Student: An arginine on a target loop meets both acidic and aromatic side chains of this 72-residue minibinder. The target is a bacterial SCP orthologue domain-containing protein from Actinomycetes, possibly just one domain of it.

Target: MNGGSIEGQDALAQALSAYRSGEVPERKVEKMAVKYLLSLLTKKAPGKSVEVRIPPYAAVQCVEGVRHTRGTPPNVVETDARTFLGLATGTTAWAEAVADGRVRATGTRADLTGLLPLTTPDGP

Starting binder: QDLAEEYRAAYEEAERIARRYFPDFSDYDIAKVGRVFYLDFDRDEIFNFLSDFPEDEREAIYEAVEEWREEQ

The predicted pose of the binder on its target:
Amino acid sequence: MNGGSIEGQDALAQALSAYRSGEVPERKVEKMAVKYLLSLLTKKAPGKSVEVRIPPYAAVQCVEGVRHTRGTPPNVVETDARTFLGLATGTTAWAEAVADGRVRATGTRADLTGLLPLTTPDGP
Amino acid sequence: QDLAEEYRAAYEEAERIARRYFPDFSDYDIAKVGRVFYLDFDRDEIFNFLSDFPEDEREAIYEAVEEWREEQ
């Protein structure tokens, strides 16, 4: 699936609803939500200087600057799907998630503060 | 958190698989290729994610991933 914006938006809403109910969304729904949000991230900040990983689903590169050179450690942001969805929708603060260990940020460029949130609910 | 250890083990297994196909790649290259074996990538995603690799290597990696998936 190449993740049309309506399907991604629906998956995101469904995953968030599941989290609010104290449940885990279906894997397919959670994956689609993650990939949708990663597409917003790469559109907002295109580049190859930071690798963002959301296991077990996906990884992308983003943020302009000097691209990662083979054979060297990358700048990395790694987090789980629930935390990423919270960061992307503004219900989870970046600084708290890093301090809590929910986000692993390695390397000097691994700071997404200026890019978050990726989407916010409009009024109803 | 158990999830961090679980993901670490999955990455390590994927790196072991990638090393089987590409024994001469550097450790950092294997780590990156292992993510391609572990995570749910399609061909375009692989080619974009590995844009720092020559095209012939990206094609070989894609073929190895497809071969691995067929064996599962």

How is each mutation judged?

Tutor: Every structure and every effect on binding comes from a model's assessment of the interface, with nothing measured. Each mutant is compared with the template, the best design so far.

Student: What does p.Tyr38Met do in the binder's second helix?

Tutor: Predicted affinity rises, and Met38 joins the template. Tyrosine rests against target Pro56, whereas methionine only grazes Pro55 and Pro56. These contacts don't explain the gain.

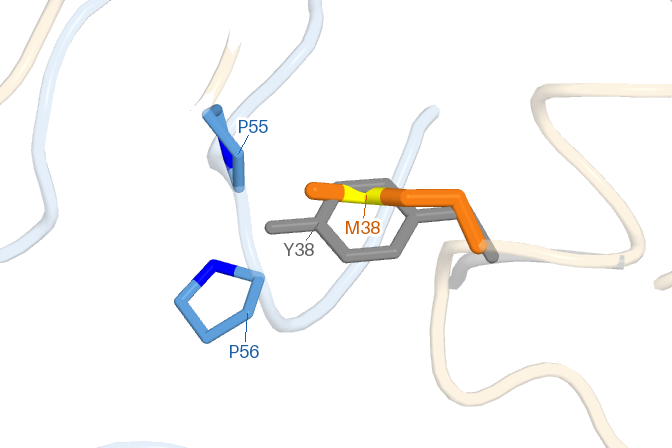
Binder p.Tyr38Met with target Pro55 and Pro56, showing the old side chain in gray, the new in orange and target residues in blue. Throughout, dashed lines are the polar contacts of just the one model drawn; a bond that most other predictions lack is treated as absent in the text.

Student: And p.Phe49Asp, in the third helix?

Tutor: By the model, this mutant is far less likely to bind. Phenylalanine lies against the target's strand residues Glu51 and Ala59; with aspartate, the binder cannot be placed reliably. Losing nonpolar cover and bringing an acid near a glutamate probably both hurt.

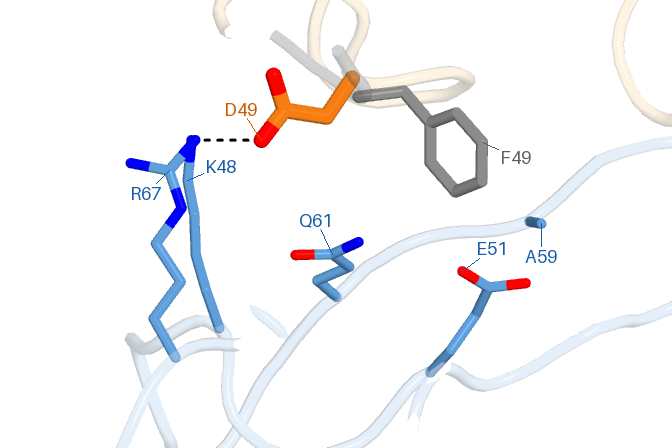
Binder p.Phe49Asp with target Lys48, Glu51, Ala59, Gln61 and Arg67.

Student: What about p.Ser51Gln, in the following loop?

Tutor: It is predicted to be harmful. Glutamine keeps serine's hydrogen bond to target Lys48 and also leans against that lysine, so the contacts offer no clear cause.

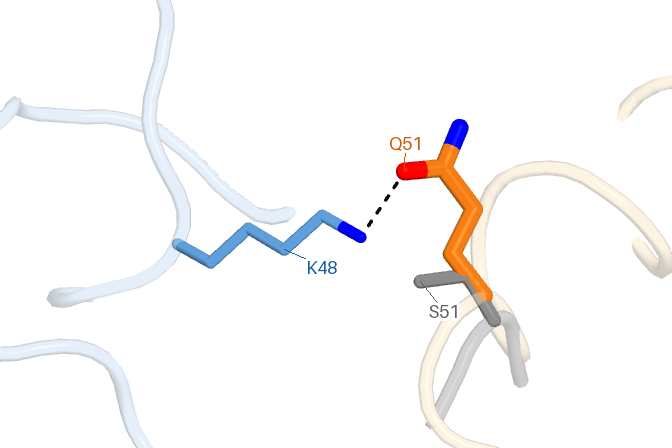
Binder p.Ser51Gln beside target Lys48.

Student: How does p.Phe49Lys + p.Asp52Gln fare?

Tutor: Predicted affinity falls sharply. In the template, Phe49 covers target Glu51 and Ala59, and loop residue Asp52 touches target Arg70, the arginine you mention. The mutant has no dependable docking. Neither mutation is isolated, but position 49 seems to dislike either charge.

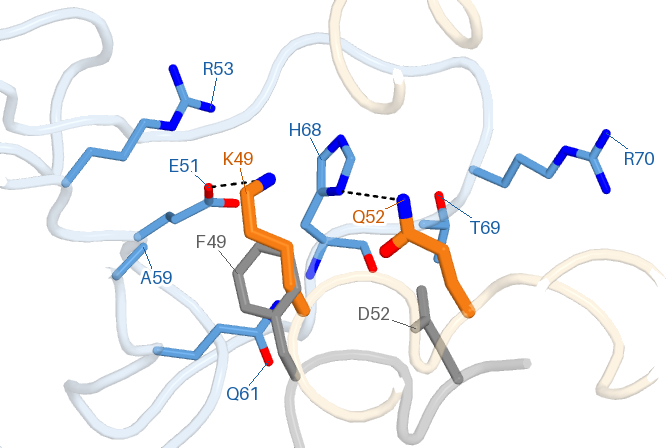
Binder p.Phe49Lys + p.Asp52Gln amid target residues including Glu51, Ala59 and Arg70.

Student: What happens with p.Phe53Glu, in that same binder loop?

Tutor: The model finds binding less likely. Glutamate stays against target Arg70 and adds a salt bridge, but binder Asp52 loses that arginine, and binder Tyr28 shifts toward it from target Thr72 and Pro73. A ring may suit Arg70 better than another acid.

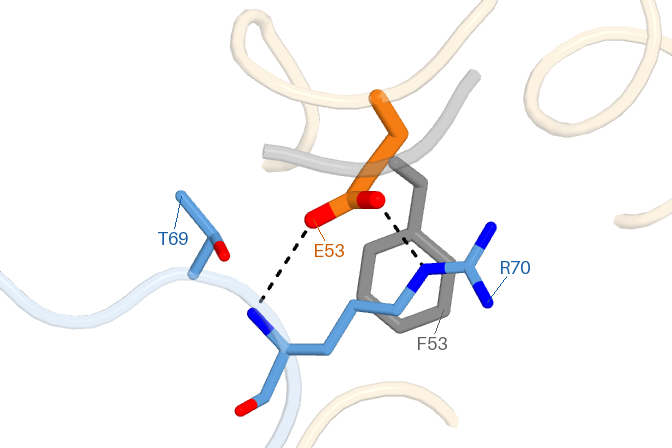
Binder p.Phe53Glu with target Thr69 and Arg70.

Student: Back in the second helix, what about p.Arg35Ser?

Tutor: Predicted affinity falls. Arginine forms a salt bridge with target Glu51 and lies along Arg53 despite their like charges. Serine hardly reaches Arg53, and binder Asp40 loses backbone hydrogen bonds to target Lys35 and Tyr57. Serine may be too small here.

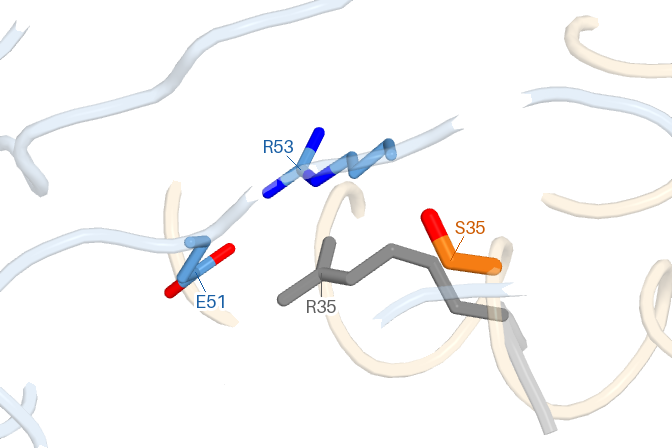
Binder p.Arg35Ser with target Glu51 and Arg53.

Student: And p.Asp29Gln, earlier in that helix?

Tutor: It is predicted to be harmless, though no better, so the template stays. Aspartate forms a salt bridge with target Arg70, while glutamine finds no lasting partner. That bridge appears dispensable.

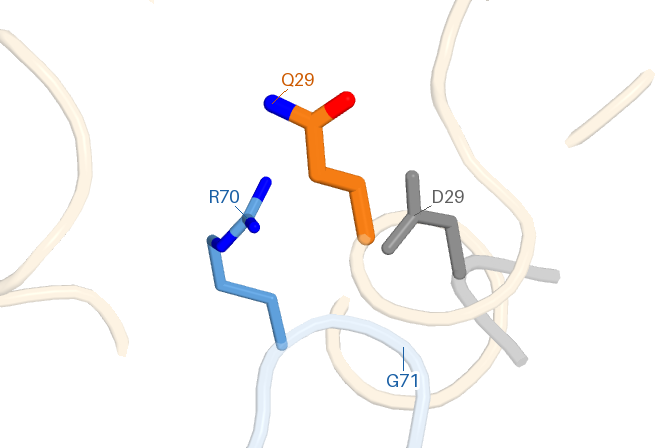
Binder p.Asp29Gln near target Arg70 and Gly71.

Student: What does p.Arg35Gln do?

Tutor: This mutant is less likely to bind, by the model. Glutamine still touches target Arg53 but gives up both the contact and the salt bridge with Glu51. A shorter polar side chain may cover these strands poorly, and new contacts elsewhere don't compensate.

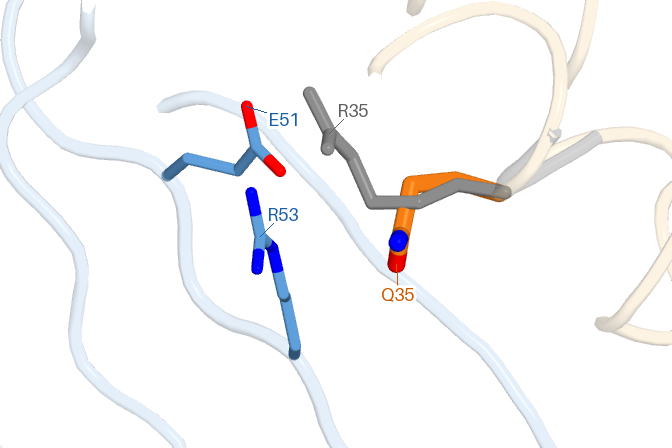
Binder p.Arg35Gln with target Glu51 and Arg53.

Student: In the first helix, how does p.Tyr11Phe fare?

Tutor: Predicted affinity holds about level, and Tyr11 stays. Removing the hydroxyl removes a hydrogen bond to target Glu78, and the ring meets Pro55 instead, perhaps an even trade.

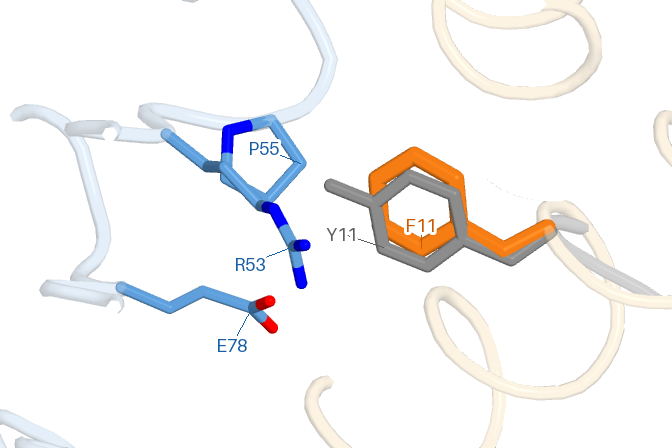
Binder p.Tyr11Phe with target Arg53, Pro55 and Glu78.

Student: And p.Tyr7Asn, a turn away?

Tutor: The prediction is essentially unchanged, so the template keeps Tyr7. Tyrosine touches target Pro55 and Pro56, asparagine only Pro55. The ring seems optional.

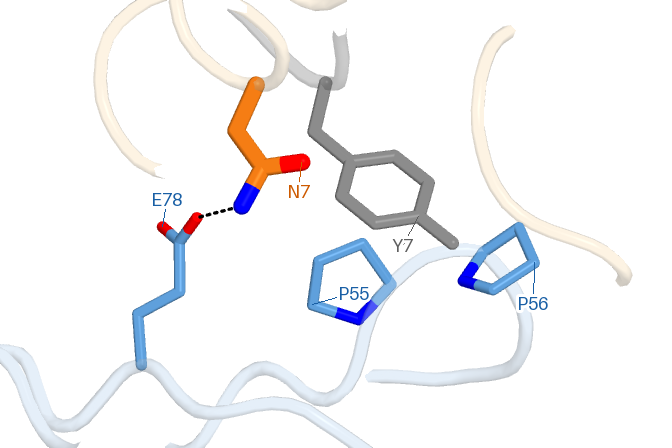
Binder p.Tyr7Asn with target Pro55, Pro56 and Glu78.

Student: What about p.Leu3Asn + p.Tyr7Asp, both in that helix?

Tutor: Together they are predicted to be harmful. Leucine touches target Asp80, while asparagine holds no consistent contact. Aspartate keeps target Pro55, loses Pro56 and sits near Glu78. Repulsion between the acids is plausible, but either mutation could be responsible.

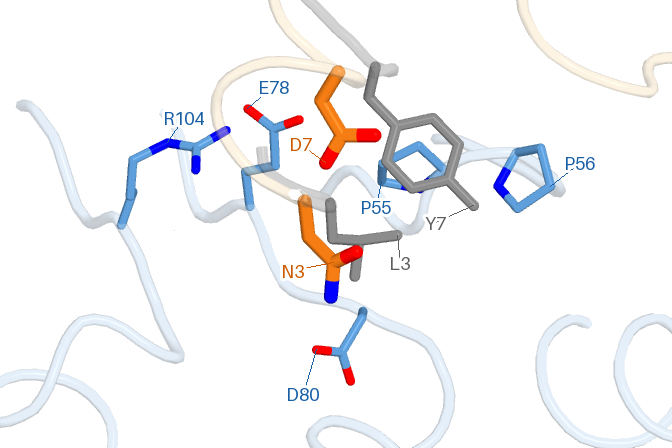
Binder p.Leu3Asn + p.Tyr7Asp with target Pro55, Pro56, Glu78, Asp80 and Arg104.

Student: What comes of p.Tyr28Ala + p.Arg35Leu, in the second helix?

Tutor: The pair is predicted to be helpful, and both enter the template. Alanine retains tyrosine's contacts with target Gly71 and Thr72 but not Pro73. Leucine stays against target Arg53, shedding both the like-charge pairing and the Glu51 salt bridge. Nonpolar cover without repulsion may help, though neither mutation can take the credit alone.

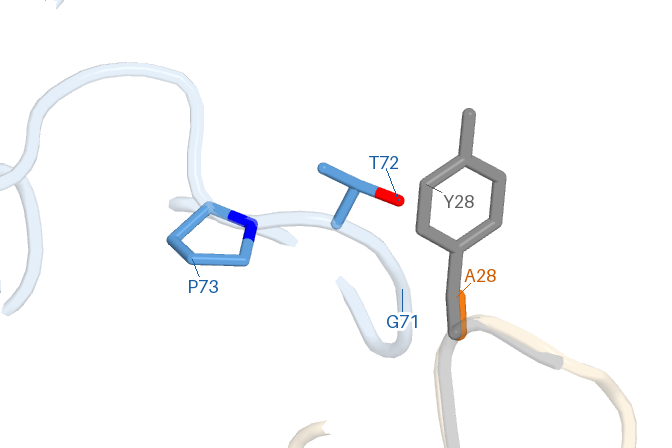
Binder p.Tyr28Ala with target Gly71, Thr72 and Pro73.

Student: And p.Leu35Phe?

Tutor: Predicted affinity falls steeply. The ring touches target Arg53 as leucine does, but binder Tyr11 loses target Glu78, binder Leu39 loses target Pro55, and binder Asp40 loses its backbone bond to target Tyr57. Despite new contacts elsewhere, the rigid bulk probably unseats the binder.

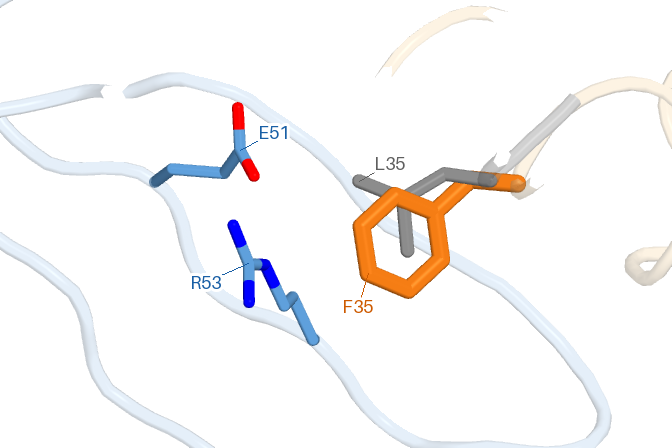
Binder p.Leu35Phe with target Glu51 and Arg53.

Student: How about p.Phe49Tyr?

Tutor: Binding becomes less likely, by the model. Phenylalanine here contacts target Glu51, Ala59, Val60 and Gln61. Tyrosine gains a hydrogen bond to Glu51 but leaves Val60 and Gln61, suggesting that accommodating the hydroxyl spoils the fit.

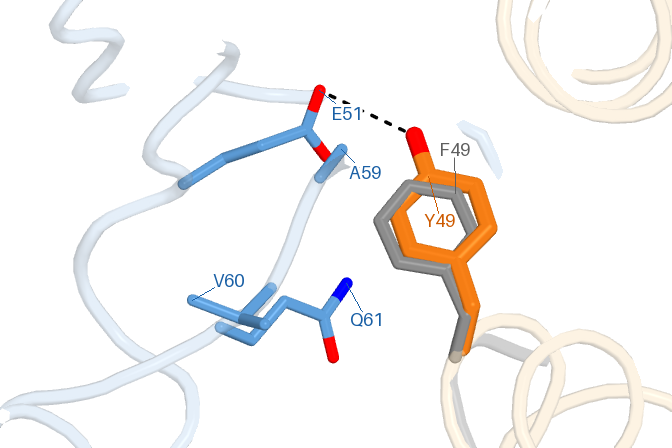
Binder p.Phe49Tyr with target Glu51, Ala59, Val60 and Gln61.

Student: What does p.Asn48Ser + p.Phe49Leu do in the third helix?

Tutor: It is predicted to be very harmful. Serine loses asparagine's backbone hydrogen bond with target Lys48. Leucine leaves target Ala59 and Val60 and merely brushes Glu51 and Gln61, while binder Asp40 loses backbone bonds to target Lys35 and Tyr57. Being nonpolar may not suffice at position 49, although serine could share the blame.

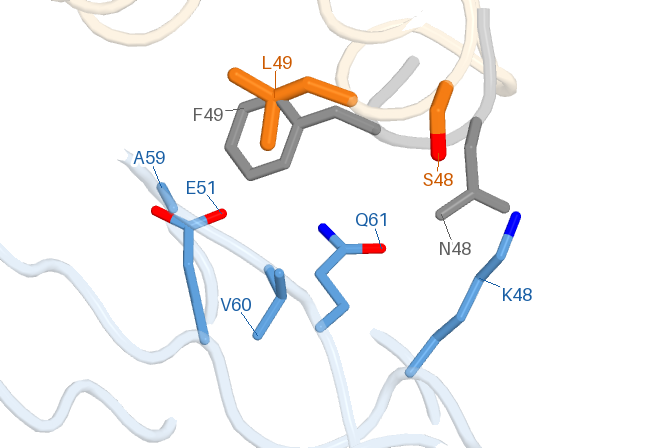
Binder p.Asn48Ser + p.Phe49Leu with target Lys48, Glu51, Ala59, Val60 and Gln61.

Student: And p.Lys32Gln, in the second helix?

Tutor: Predicted affinity rises, and the template takes Gln32. Lysine only skims target Glu51, Gln61 and His68. Glutamine nestles against target Gly71, hydrogen bonds to its backbone and makes a backbone hydrogen bond with Thr72. Binder Ala28 also bonds to Thr72, backbone to backbone. Securing this loop seems to outweigh binder Phe49 losing target Glu51 and Gln61.

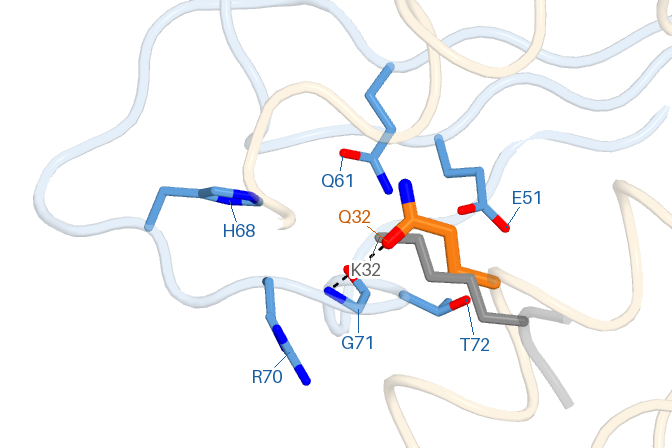
Binder p.Lys32Gln with target Glu51, Gln61, His68, Arg70, Gly71 and Thr72.

Student: Which design is best overall?

Tutor: The one carrying p.Tyr28Ala + p.Lys32Gln + p.Arg35Leu + p.Tyr38Met, which the model finds far more likely to bind than the start.

Final binder: QDLAEEYRAAYEEAERIARRYFPDFSDADIAQVGLVFMLDFDRDEIFNFLSDFPEDEREAIYEAVEEWREEQ

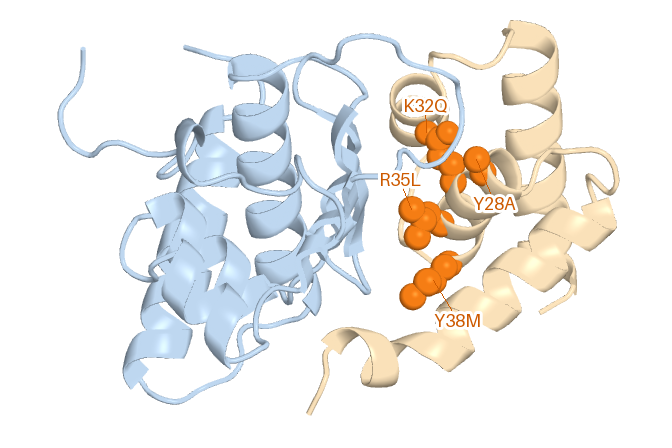
The final complex, with the target pale blue, the binder pale orange and side chains that differ from the start as orange spheres.

Student: So what does this target want from a binder?

Tutor: The predictions favor nonpolar cover of its strands, with the right shape: phenylalanine at binder position 49 over target Ala59 and Val60, and leucine at 35 along target Glu51 and Arg53, a choice seen only alongside binder Ala28. At 32 they favor glutamine, bonding to the target's loop at Gly71 and Thr72. They also prefer binder Phe53 against target Arg70, binder Ser51 beside target Lys48, and methionine over tyrosine at 38.

Binder Leu39 sits on the target's prolines and alanines, and binder Asp40 pairs with target Arg27, Lys31 and the Tyr57 backbone. Neither is mutated, so their importance is inferred, but several poorer mutants lose that backbone bond. Binder positions 7, 11 and 29 tolerate some change.

The predictions argue against charge or a hydroxyl at 49, against serine, glutamine or phenylalanine at 35, against an acid at 53, and tentatively against an acid near target Glu78. An added salt bridge or hydrogen bond is no assurance of higher predicted affinity when the surrounding fit suffers.